User: The target is a MoaD family protein from Acidilobus, possibly a single domain: MRVTVLFGGQLAEAAGVHREELELPEGSSLADLLGELGRIHGPRLTSAMAGRVLVLVNGRSAEPSRAGEVRLSDGDFISILPPVSGGLT
The starting antibody Fv: VH: QVQLQQSGPRLVRPSQTLSLTCAISGDSLTRRHRQWSWIRQSPSRGLEWLGRTTWRGEWQDDYAVSVKSRITVNPDTSRNQFTLQLNSVTPEDTALYYCARLINGGGRPHFGFAYWGQGTLVTVSS VL: QSALTQPASVSGSPGQSITISCTGTSSDVDFLDFASWYQQHPDKAPKVLLYEVDERPSGVSSRFSGSKSGNTASLTISGLQAEDQADYHCSSINEFMRAVFGGGTKLTVL

Backbone model:
Amino acid sequence: MRVTVLFGGQLAEAAGVHREELELPEGSSLADLLGELGRIHGPRLTSAMAGRVLVLVNGRSAEPSRAGEVRLSDGDFISILPPVSGGLT
Amino acid sequence: QVQLQQSGPRLVRPSQTLSLTCAISGDSLTRRHRQWSWIRQSPSRGLEWLGRTTWRGEWQDDYAVSVKSRITVNPDTSRNQFTLQLNSVTPEDTALYYCARLINGGGRPHFGFAYWGQGTLVTVSS
Amino acid sequence: QSALTQPASVSGSPGQSITISCTGTSSDVDFLDFASWYQQHPDKAPKVLLYEVDERPSGVSSRFSGSKSGNTASLTISGLQAEDQADYHCSSINEFMRAVFGGGTKLTVL
Repeated sequence: MRVTVLFGGQLAEAAGVHREELELPEGSSLADLLGELGRIHGPRLTSAMAGRVLVLVNGRSAEPSRAGEVRLSDGDFISILPPVSGGLT
Repeated sequence: QVQLQQSGPRLVRPSQTLSLTCAISGDSLTRRHRQWSWIRQSPSRGLEWLGRTTWRGEWQDDYAVSVKSRITVNPDTSRNQFTLQLNSVTPEDTALYYCARLINGGGRPHFGFAYWGQGTLVTVSS
Repeated sequence: QSALTQPASVSGSPGQSITISCTGTSSDVDFLDFASWYQQHPDKAPKVLLYEVDERPSGVSSRFSGSKSGNTASLTISGLQAEDQADYHCSSINEFMRAVFGGGTKLTVL
């Protein structure tokens, strides 16, 4: 399956891109995606993500600590953003 | 091919619920990566995206913050249509309302509204 | 206030090229890689001209082209014609995958 990842703020600087597409095995979780991003982009991204980040799946908030429970589907968009005060969703 | 046909009342009193329907031909509500949206247009705010519903094995909704407390977008798969319901309207909700669908291809949605209903001018007035 | 800024109006003569800009208020949150452009004639629904910056749907004239630089997307209309006189809207998505629109630009063909 193919997904699109969007990076905002300092996360985009850490990743070196604002957007990328990734191929994942069918049934992959958000945790699998986050791990793959760490392998692709290395310590700059994983250090930036070790702080508090907002992770959205198709615009809906997901807790990074429960990422293994979030299943992804073909055509999904995943946003990785710095925290936003008053983040109404 | 794909056509979106709108219906609903053109006059709504303040505090009532605005309800509009978008009937779909040449497509299906439950096809993958379809996003079924409502957009309105007024002289003071221009084009304003209100919300969408999307079929992903279940219906997933998302709404603009400005209307989130008052809006519902409801799919009706048996009639192949979707509705806008906007509660507690005020004169500031007077606008030309459109339903719309994104371009789709390559196994994902593309963020461009290629299909639009004909528009319904709704006036909210006493 | 629109999340995307467009000039209120532009004008040009037949045969000229004109460009309409669309600038995000925050470069990191408007994701202008997903910029789209719409032409709207009076009393008609908007018609998509471009999506994802420069992709032109089937049936849209090659006189319409798009580009992006930094936090500004641009629509260029070459070989300007009288029927190009219309309102032009830019759009993109915000960080929540919600569509946002510019305030629109009125093009006058003199």
How does it sit?

Reply: The structures and every judgment of binding here come from computation, not experiment. HC and LC mark the binder's heavy and light chains, each numbered sequentially; other residues are the target's.

LC F34, LC M97 and the third HC loop gather around target F77, while LC F96 rests on L54 and L56. Salt bridges join HC R56 to D76, HC R108 to E21 and LC D33 to R19. This design is the reference until a trial improves on it.

User: Trial 1 is HC H33W+R56F+G107E. HC R56 pairs with D76; the other two graze D74 and G75. True or false: variant and reference are predicted to bind about equally?

Reply: False; the variant is predicted to bind far worse. The pose shifts, both aromatics reach N58, and HC D61 loses its backbone hydrogen bond to R60. Bulky rings may suit this polar edge poorly.

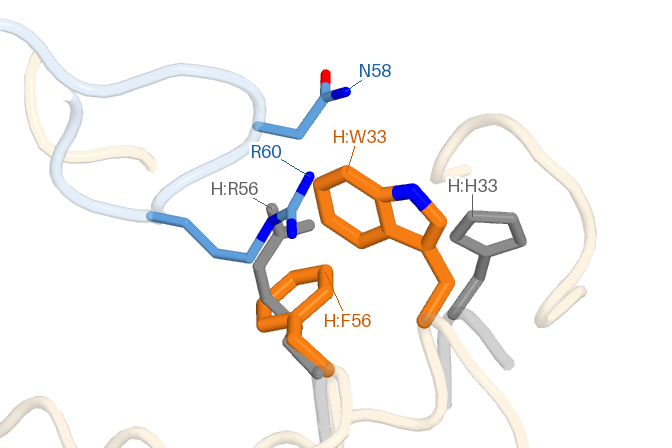
HC R56F+H33W near target N58 and R60, with the old binder laid onto the new pose, old side chains gray, new ones orange and target residues blue. These views use one predicted model apiece and draw its polar contacts as dashes; the text follows the consensus of the predictions, so the two can differ.

User: Trial 2 is LC F34S+F96L. The first phenylalanine covers L6, R19 and F77, the second L54 and L56. Is affinity gained or lost?

Reply: Predicted affinity drops sharply, and no reliable pose emerges. Removing both rings probably leaves too little to cover the target's hydrophobic strands.

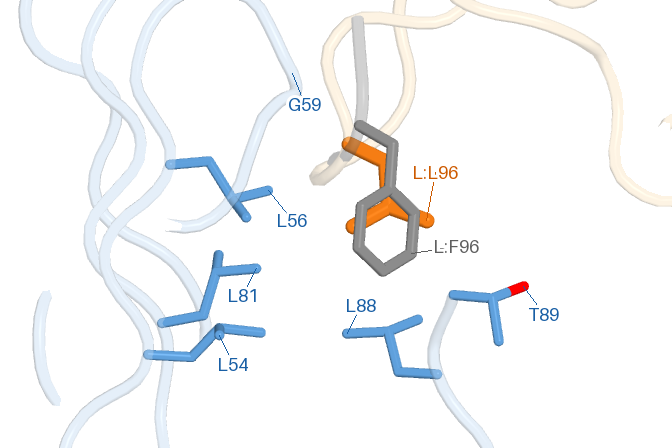
LC F96L near target L54, L56 and L81.

User: Trial 3 is HC H33K+R56N + LC F96Y. The originals respectively brush D74 and G75, pair with D76, and cover L54 and L56. How does it rate?

Reply: Most likely neutral for predicted binding, so it is not kept. HC K33 takes over the D76 salt bridge, both new HC residues hydrogen-bond to S73, and LC Y96 meets L56 and L88. Keeping a charge pair and a ring may explain the tie.

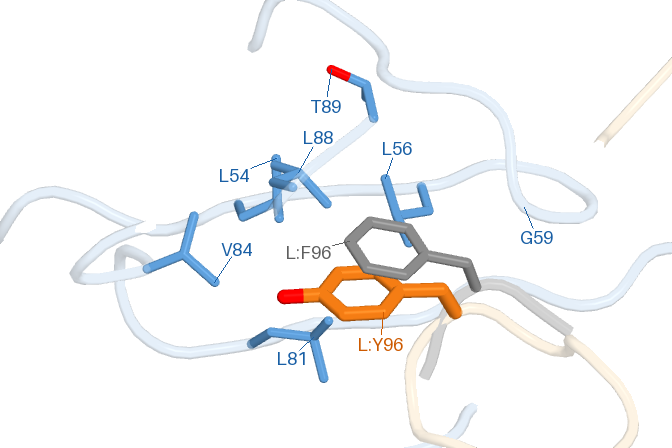
LC F96Y among target L54, L56 and L88.

User: Trial 4 is HC R32L+F111L + LC F34V. HC R32 skims D74, and both phenylalanines contact F77. Would this make a poorer binder?

Reply: Yes, a far poorer one is predicted, with no dependable pose. Smaller side chains may leave F77 poorly enclosed, though no single change can be blamed.

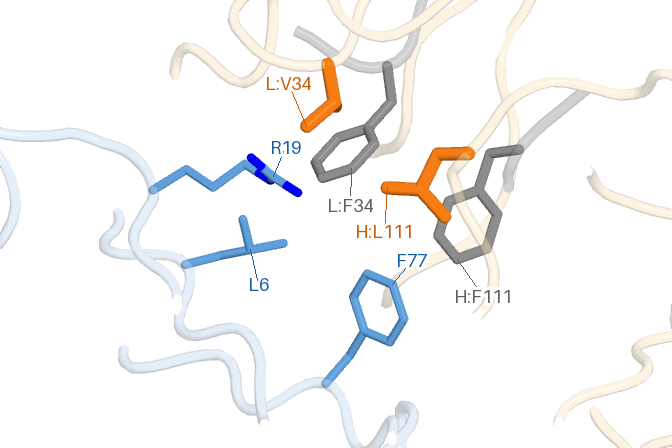
LC F34V + HC F111L around target L6, R19 and F77.

User: Trial 5 is HC H33N+Q60E. The histidine lightly touches D74 and G75, the glutamine R60. Does the variant retain less affinity?

Reply: No, it is predicted to hold more, and becomes the reference. HC N33 hydrogen-bonds to the D74 backbone, while HC E60 only grazes R60. HC R32 now bonds to S73, LC E52 pairs with R19, and HC R56 trades its D76 bridge for packing against N58. A small amide plausibly fits this polar loop well.

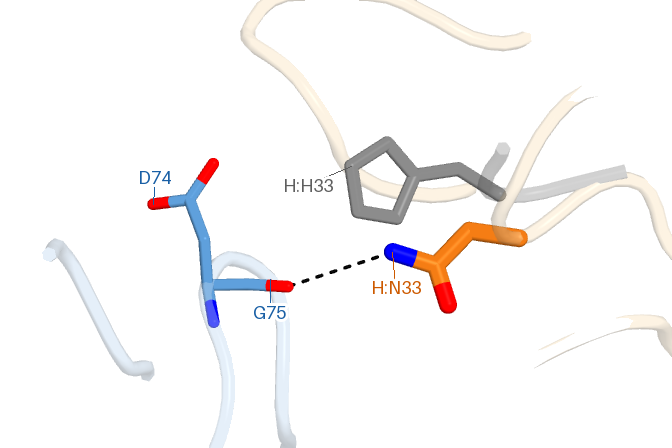
HC H33N beside target D74 and G75.

User: Trial 6 is HC R108L + LC D28N+V29L. HC R108 pairs with E21 and lies against G75 and F77; the others make little or no contact. True or false: binding stays about equal?

Reply: False; predicted binding is much worse. In a shifted pose, HC L108 meets R2 and E21, LC N28 reaches V84, and LC L29 reaches L81. These contacts apparently cannot offset losing the arginine's salt bridge and F77 packing.

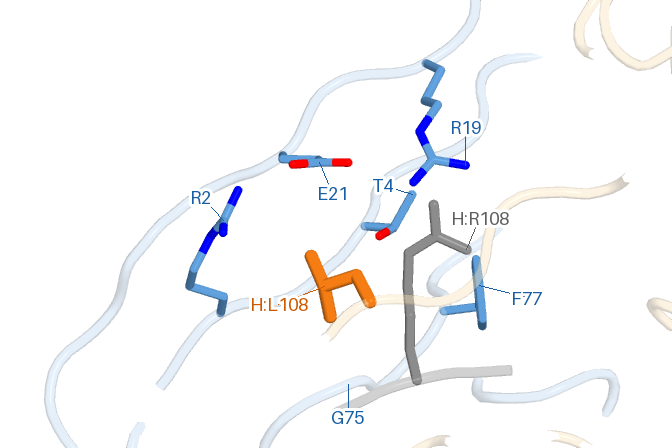
HC R108L near target R2, E21 and F77.

User: Trial 7 is HC R56L+E60R + LC D33N. HC R56 leans on N58, HC E60 grazes R60, and LC D33 brushes H18 and R19. Does affinity rise or fall?

Reply: It is predicted to fall steeply. With no trustworthy pose the cause is uncertain, but the new arginine could repel target R60.

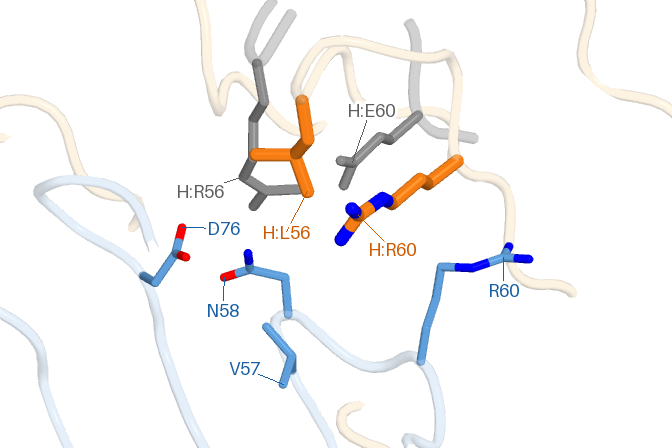
HC R56L+E60R near target N58, R60 and D76.

User: Trial 8 is HC R108Y + LC D28T+F96L. HC R108 holds E21, G75 and F77, LC D28 skims G8, G9 and P82, and LC F96 covers L56. Rate its effect on binding.

Reply: Very harmful, by prediction, and the complex has no settled arrangement. Giving up a salt bridge and the ring over L56 together is a plausible cause.

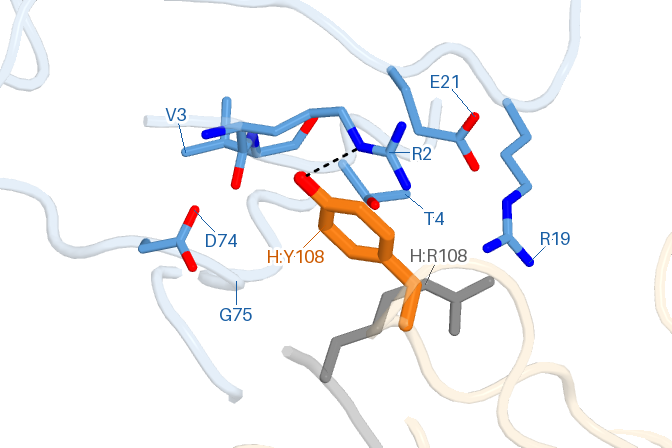
HC R108Y near target R19, E21 and G75.

User: Trial 9 is LC E52W+M97Q. The glutamate pairs with R19; the methionine lies against N58, G59 and F77. Would binding suffer?

Reply: Yes, badly, in the prediction. LC W52 rests on R19, and LC Q97 hydrogen-bonds to S79 and the G59 and F77 backbones. The pose shifts, however, and HC R108 leaves F77. The new bonds may not repay the cost of burying a polar amide.

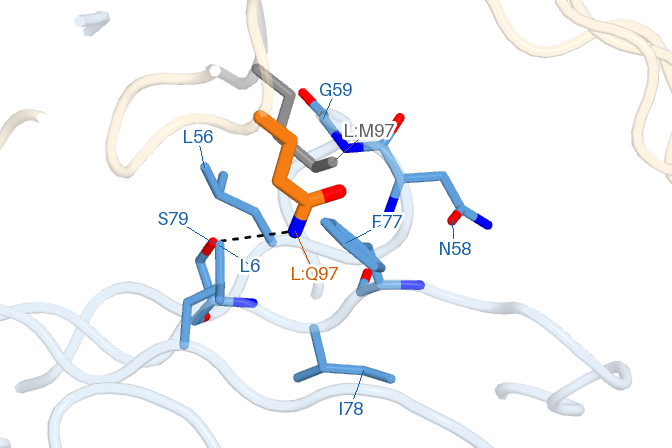
LC M97Q among target N58, G59, F77 and S79.

User: Trial 10 is HC E58R+H110R + LC E95I. Only LC E95 has a steady contact, with L81. Is less affinity retained?

Reply: No, predicted affinity rises, making this the reference. LC I95 stays on L81 and LC F96 gains L88, although LC F34 and LC E52 let go of R19. Isoleucine probably suits this leucine-rich patch better than a charge does. Neither new arginine has a steady contact to explain any contribution.

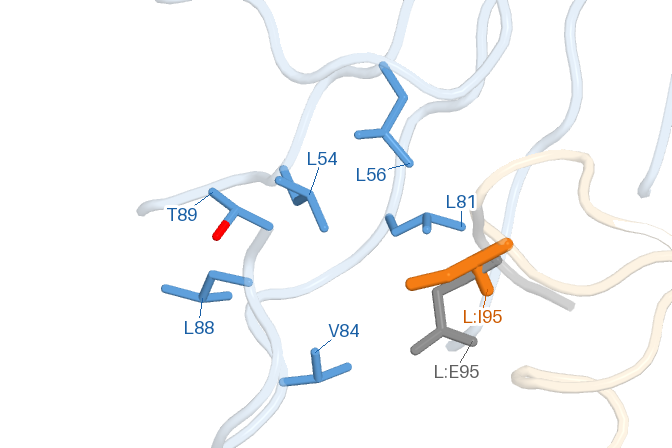
LC E95I near target L81, V84 and L88.

User: Trial 11 is HC R52L+G106E + LC D33Q. HC R52 grazes N58, LC D33 grazes R19, and HC G106 has no steady partner. True or false: it binds about as well as the reference?

Reply: True, as modelled, and the reference stands. HC L52 makes no lasting contact, HC E106 sits near the like-charged E21, and LC Q33 brushes L6 and R19. These positions seem peripheral.

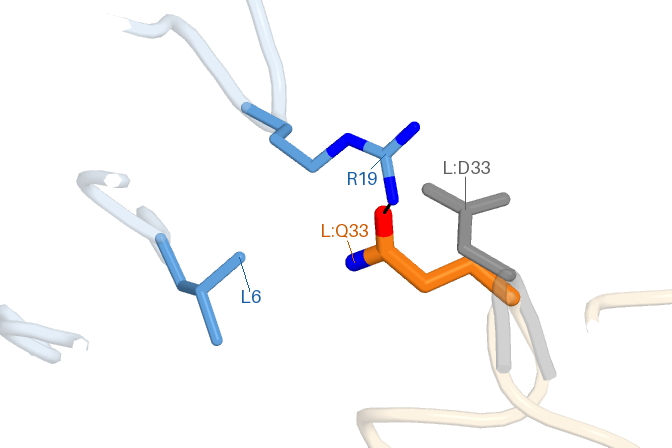
LC D33Q beside target L6 and R19.

User: Trial 12 is HC R32K + LC D28I+F34I. HC R32 bonds to S73, LC D28 lacks a steady contact, and LC F34 covers L6 and F77. Does it gain or lose affinity?

Reply: It is expected to lose a great deal. HC K32 misses S73, LC I28 finds G9, and LC I34 meets R19 instead of L6 and F77. HC R108 also leaves F77. A branched side chain seemingly cannot replace the flat ring.

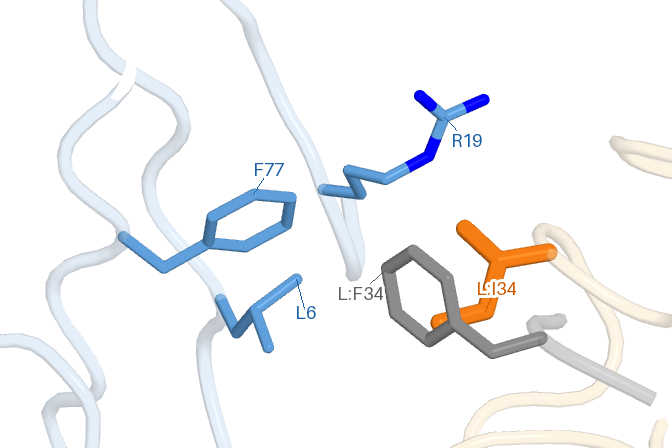
LC F34I near target L6, R19 and F77.

User: Trial 13 is HC Q35E + LC A35V+M97F. Only the methionine steadily touches the target, at N58, G59 and F77. How does this one rate?

Reply: Most likely beneficial for predicted binding, and it becomes the reference. LC F97 keeps those contacts and adds L6, while the other two stay off the target. The pose shifts, bringing HC N104 onto F77 and LC F31 onto G9, and parting HC R108 from E21. The ring may fill this hydrophobic site better, though its effect is not isolated.

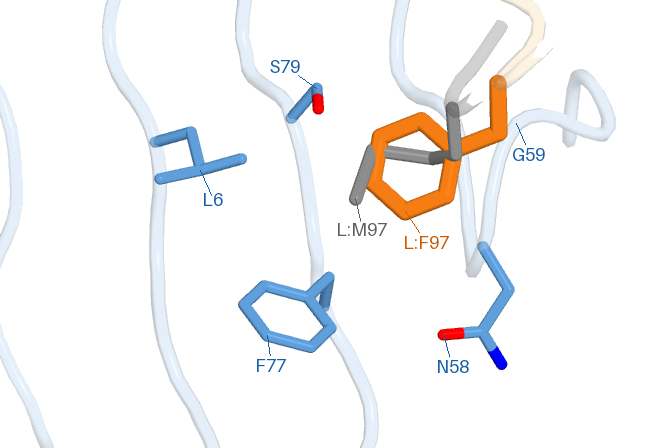
LC M97F among target L6, N58, G59 and F77.

User: Trial 14 is HC D61Y + LC F34L+E52R. HC D61 has a backbone hydrogen bond to R60, LC F34 touches L6, and LC E52 again pairs with R19. Would the binder be poorer?

Reply: Yes, far poorer by prediction. HC Y61 keeps the backbone bond, but the pose moves and both LC positions lose contact. Leucine may fall short of L6, and arginine would tend to repel R19.

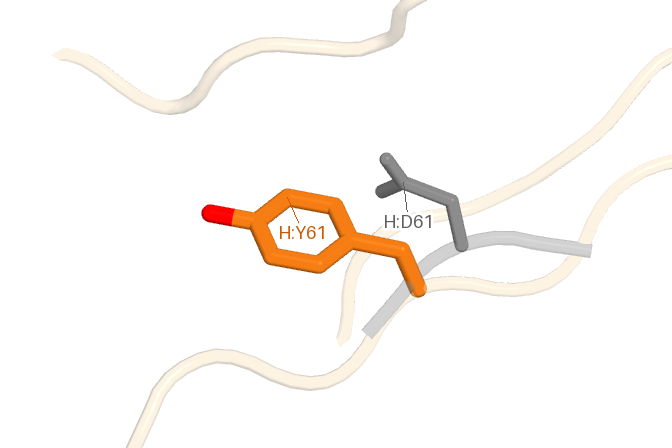
HC D61Y, with no target residue close enough to draw.

User: Trial 15 is HC E60G + LC L32F+F34L. Both LC residues touch L6, while HC E60 has no steady partner. Does the variant keep less affinity?

Reply: Yes, much less is predicted. LC F32 spreads over L6, S79 and L81, but LC L34 loses contact and LC F97 leaves N58. A nearby ring apparently cannot stand in for LC F34.

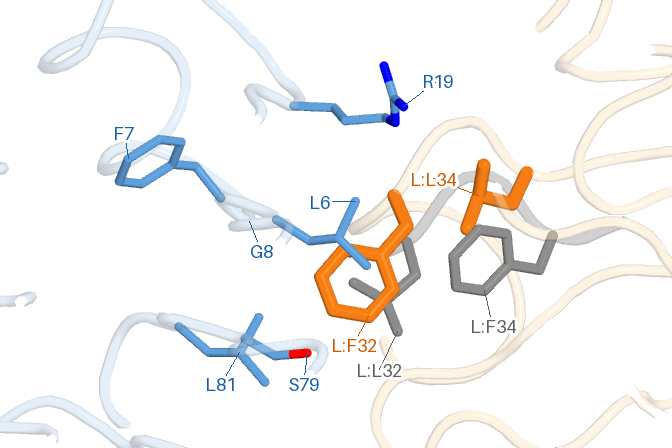
LC L32F+F34L near target L6, S79 and L81.

User: Trial 16 is HC N104D + LC F31L. The asparagine rests on F77; the phenylalanine spans G8, G9, L81, P82 and V84. True or false: binding is about unchanged?

Reply: True, in the prediction, so the reference stays. HC D104 leaves F77 as HC P109 moves onto it, perhaps compensating. LC L31 keeps only P82, and the contacts do not explain why that costs so little.

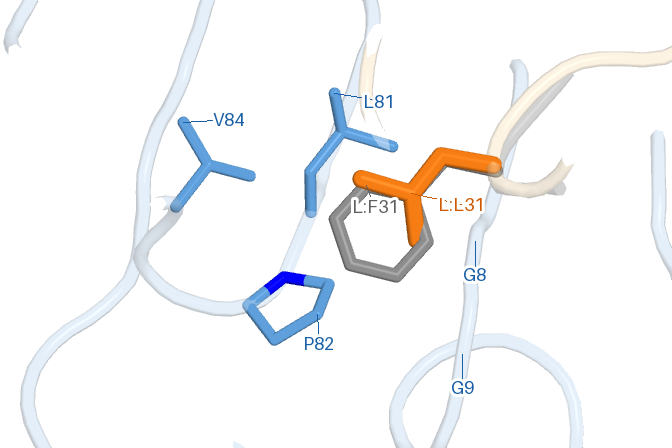
LC F31L near target G9, P82 and V84.

User: Trial 17 is HC N104V + LC F96V+R98K. HC N104 touches F77, LC F96 covers L56, G87 and L88, and LC R98 skims T89. Is affinity gained or lost?

Reply: Predicted affinity is lost. LC V96 only grazes L56, G59 and L88, and the other two make no steady contact. Valine is probably too short for this patch, even though LC I95 now reaches L88.

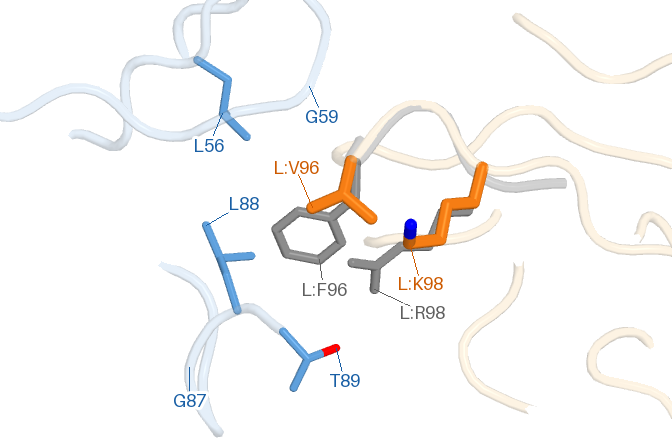
LC F96V+R98K near target L56, L88 and T89.

User: Which design comes out best?

Reply: The trial 13 design, predicted to bind far better than the start, with a confidently modelled interface. It carries HC H33N+Q35E+E58R+Q60E+H110R + LC A35V+E95I+M97F.

Its sequence: VH: QVQLQQSGPRLVRPSQTLSLTCAISGDSLTRRNREWSWIRQSPSRGLEWLGRTTWRGRWEDDYAVSVKSRITVNPDTSRNQFTLQLNSVTPEDTALYYCARLINGGGRPRFGFAYWGQGTLVTVSS VL: QSALTQPASVSGSPGQSITISCTGTSSDVDFLDFVSWYQQHPDKAPKVLLYEVDERPSGVSSRFSGSKSGNTASLTISGLQAEDQADYHCSSINIFFRAVFGGGTKLTVL

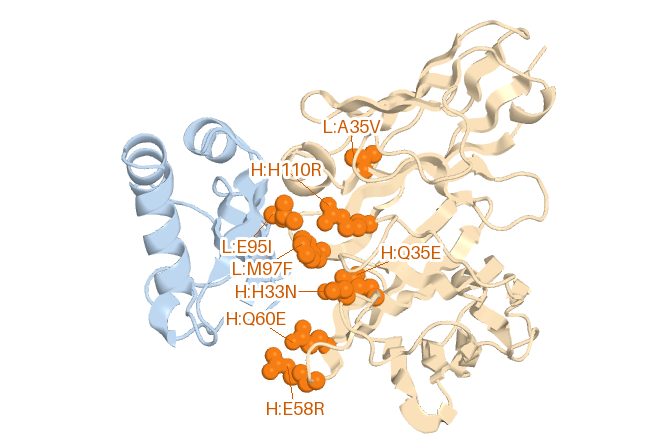
The final complex, target pale blue and binder pale orange, with side chains that differ from the start as orange spheres.

User: What does this target want from a binder?

Reply: The predictions favor hydrophobic cover over target L6, L56, F77 and L81: aromatic rings at LC 34, LC 96, LC 97 and HC 111, with isoleucine at LC 95. Tyrosine also appears tolerated at LC 96. Around the edge they favor polar partners, such as asparagine at HC 33 and glutamate at LC 52, facing R19.

They disfavor removing the rings at LC 34 or LC 96, since every variant that does so fares worse. A polar residue at LC 97 and hydrophobic replacements at HC 56 or HC 108 also look risky. Because the changes come in groups, each of these preferences remains an inference.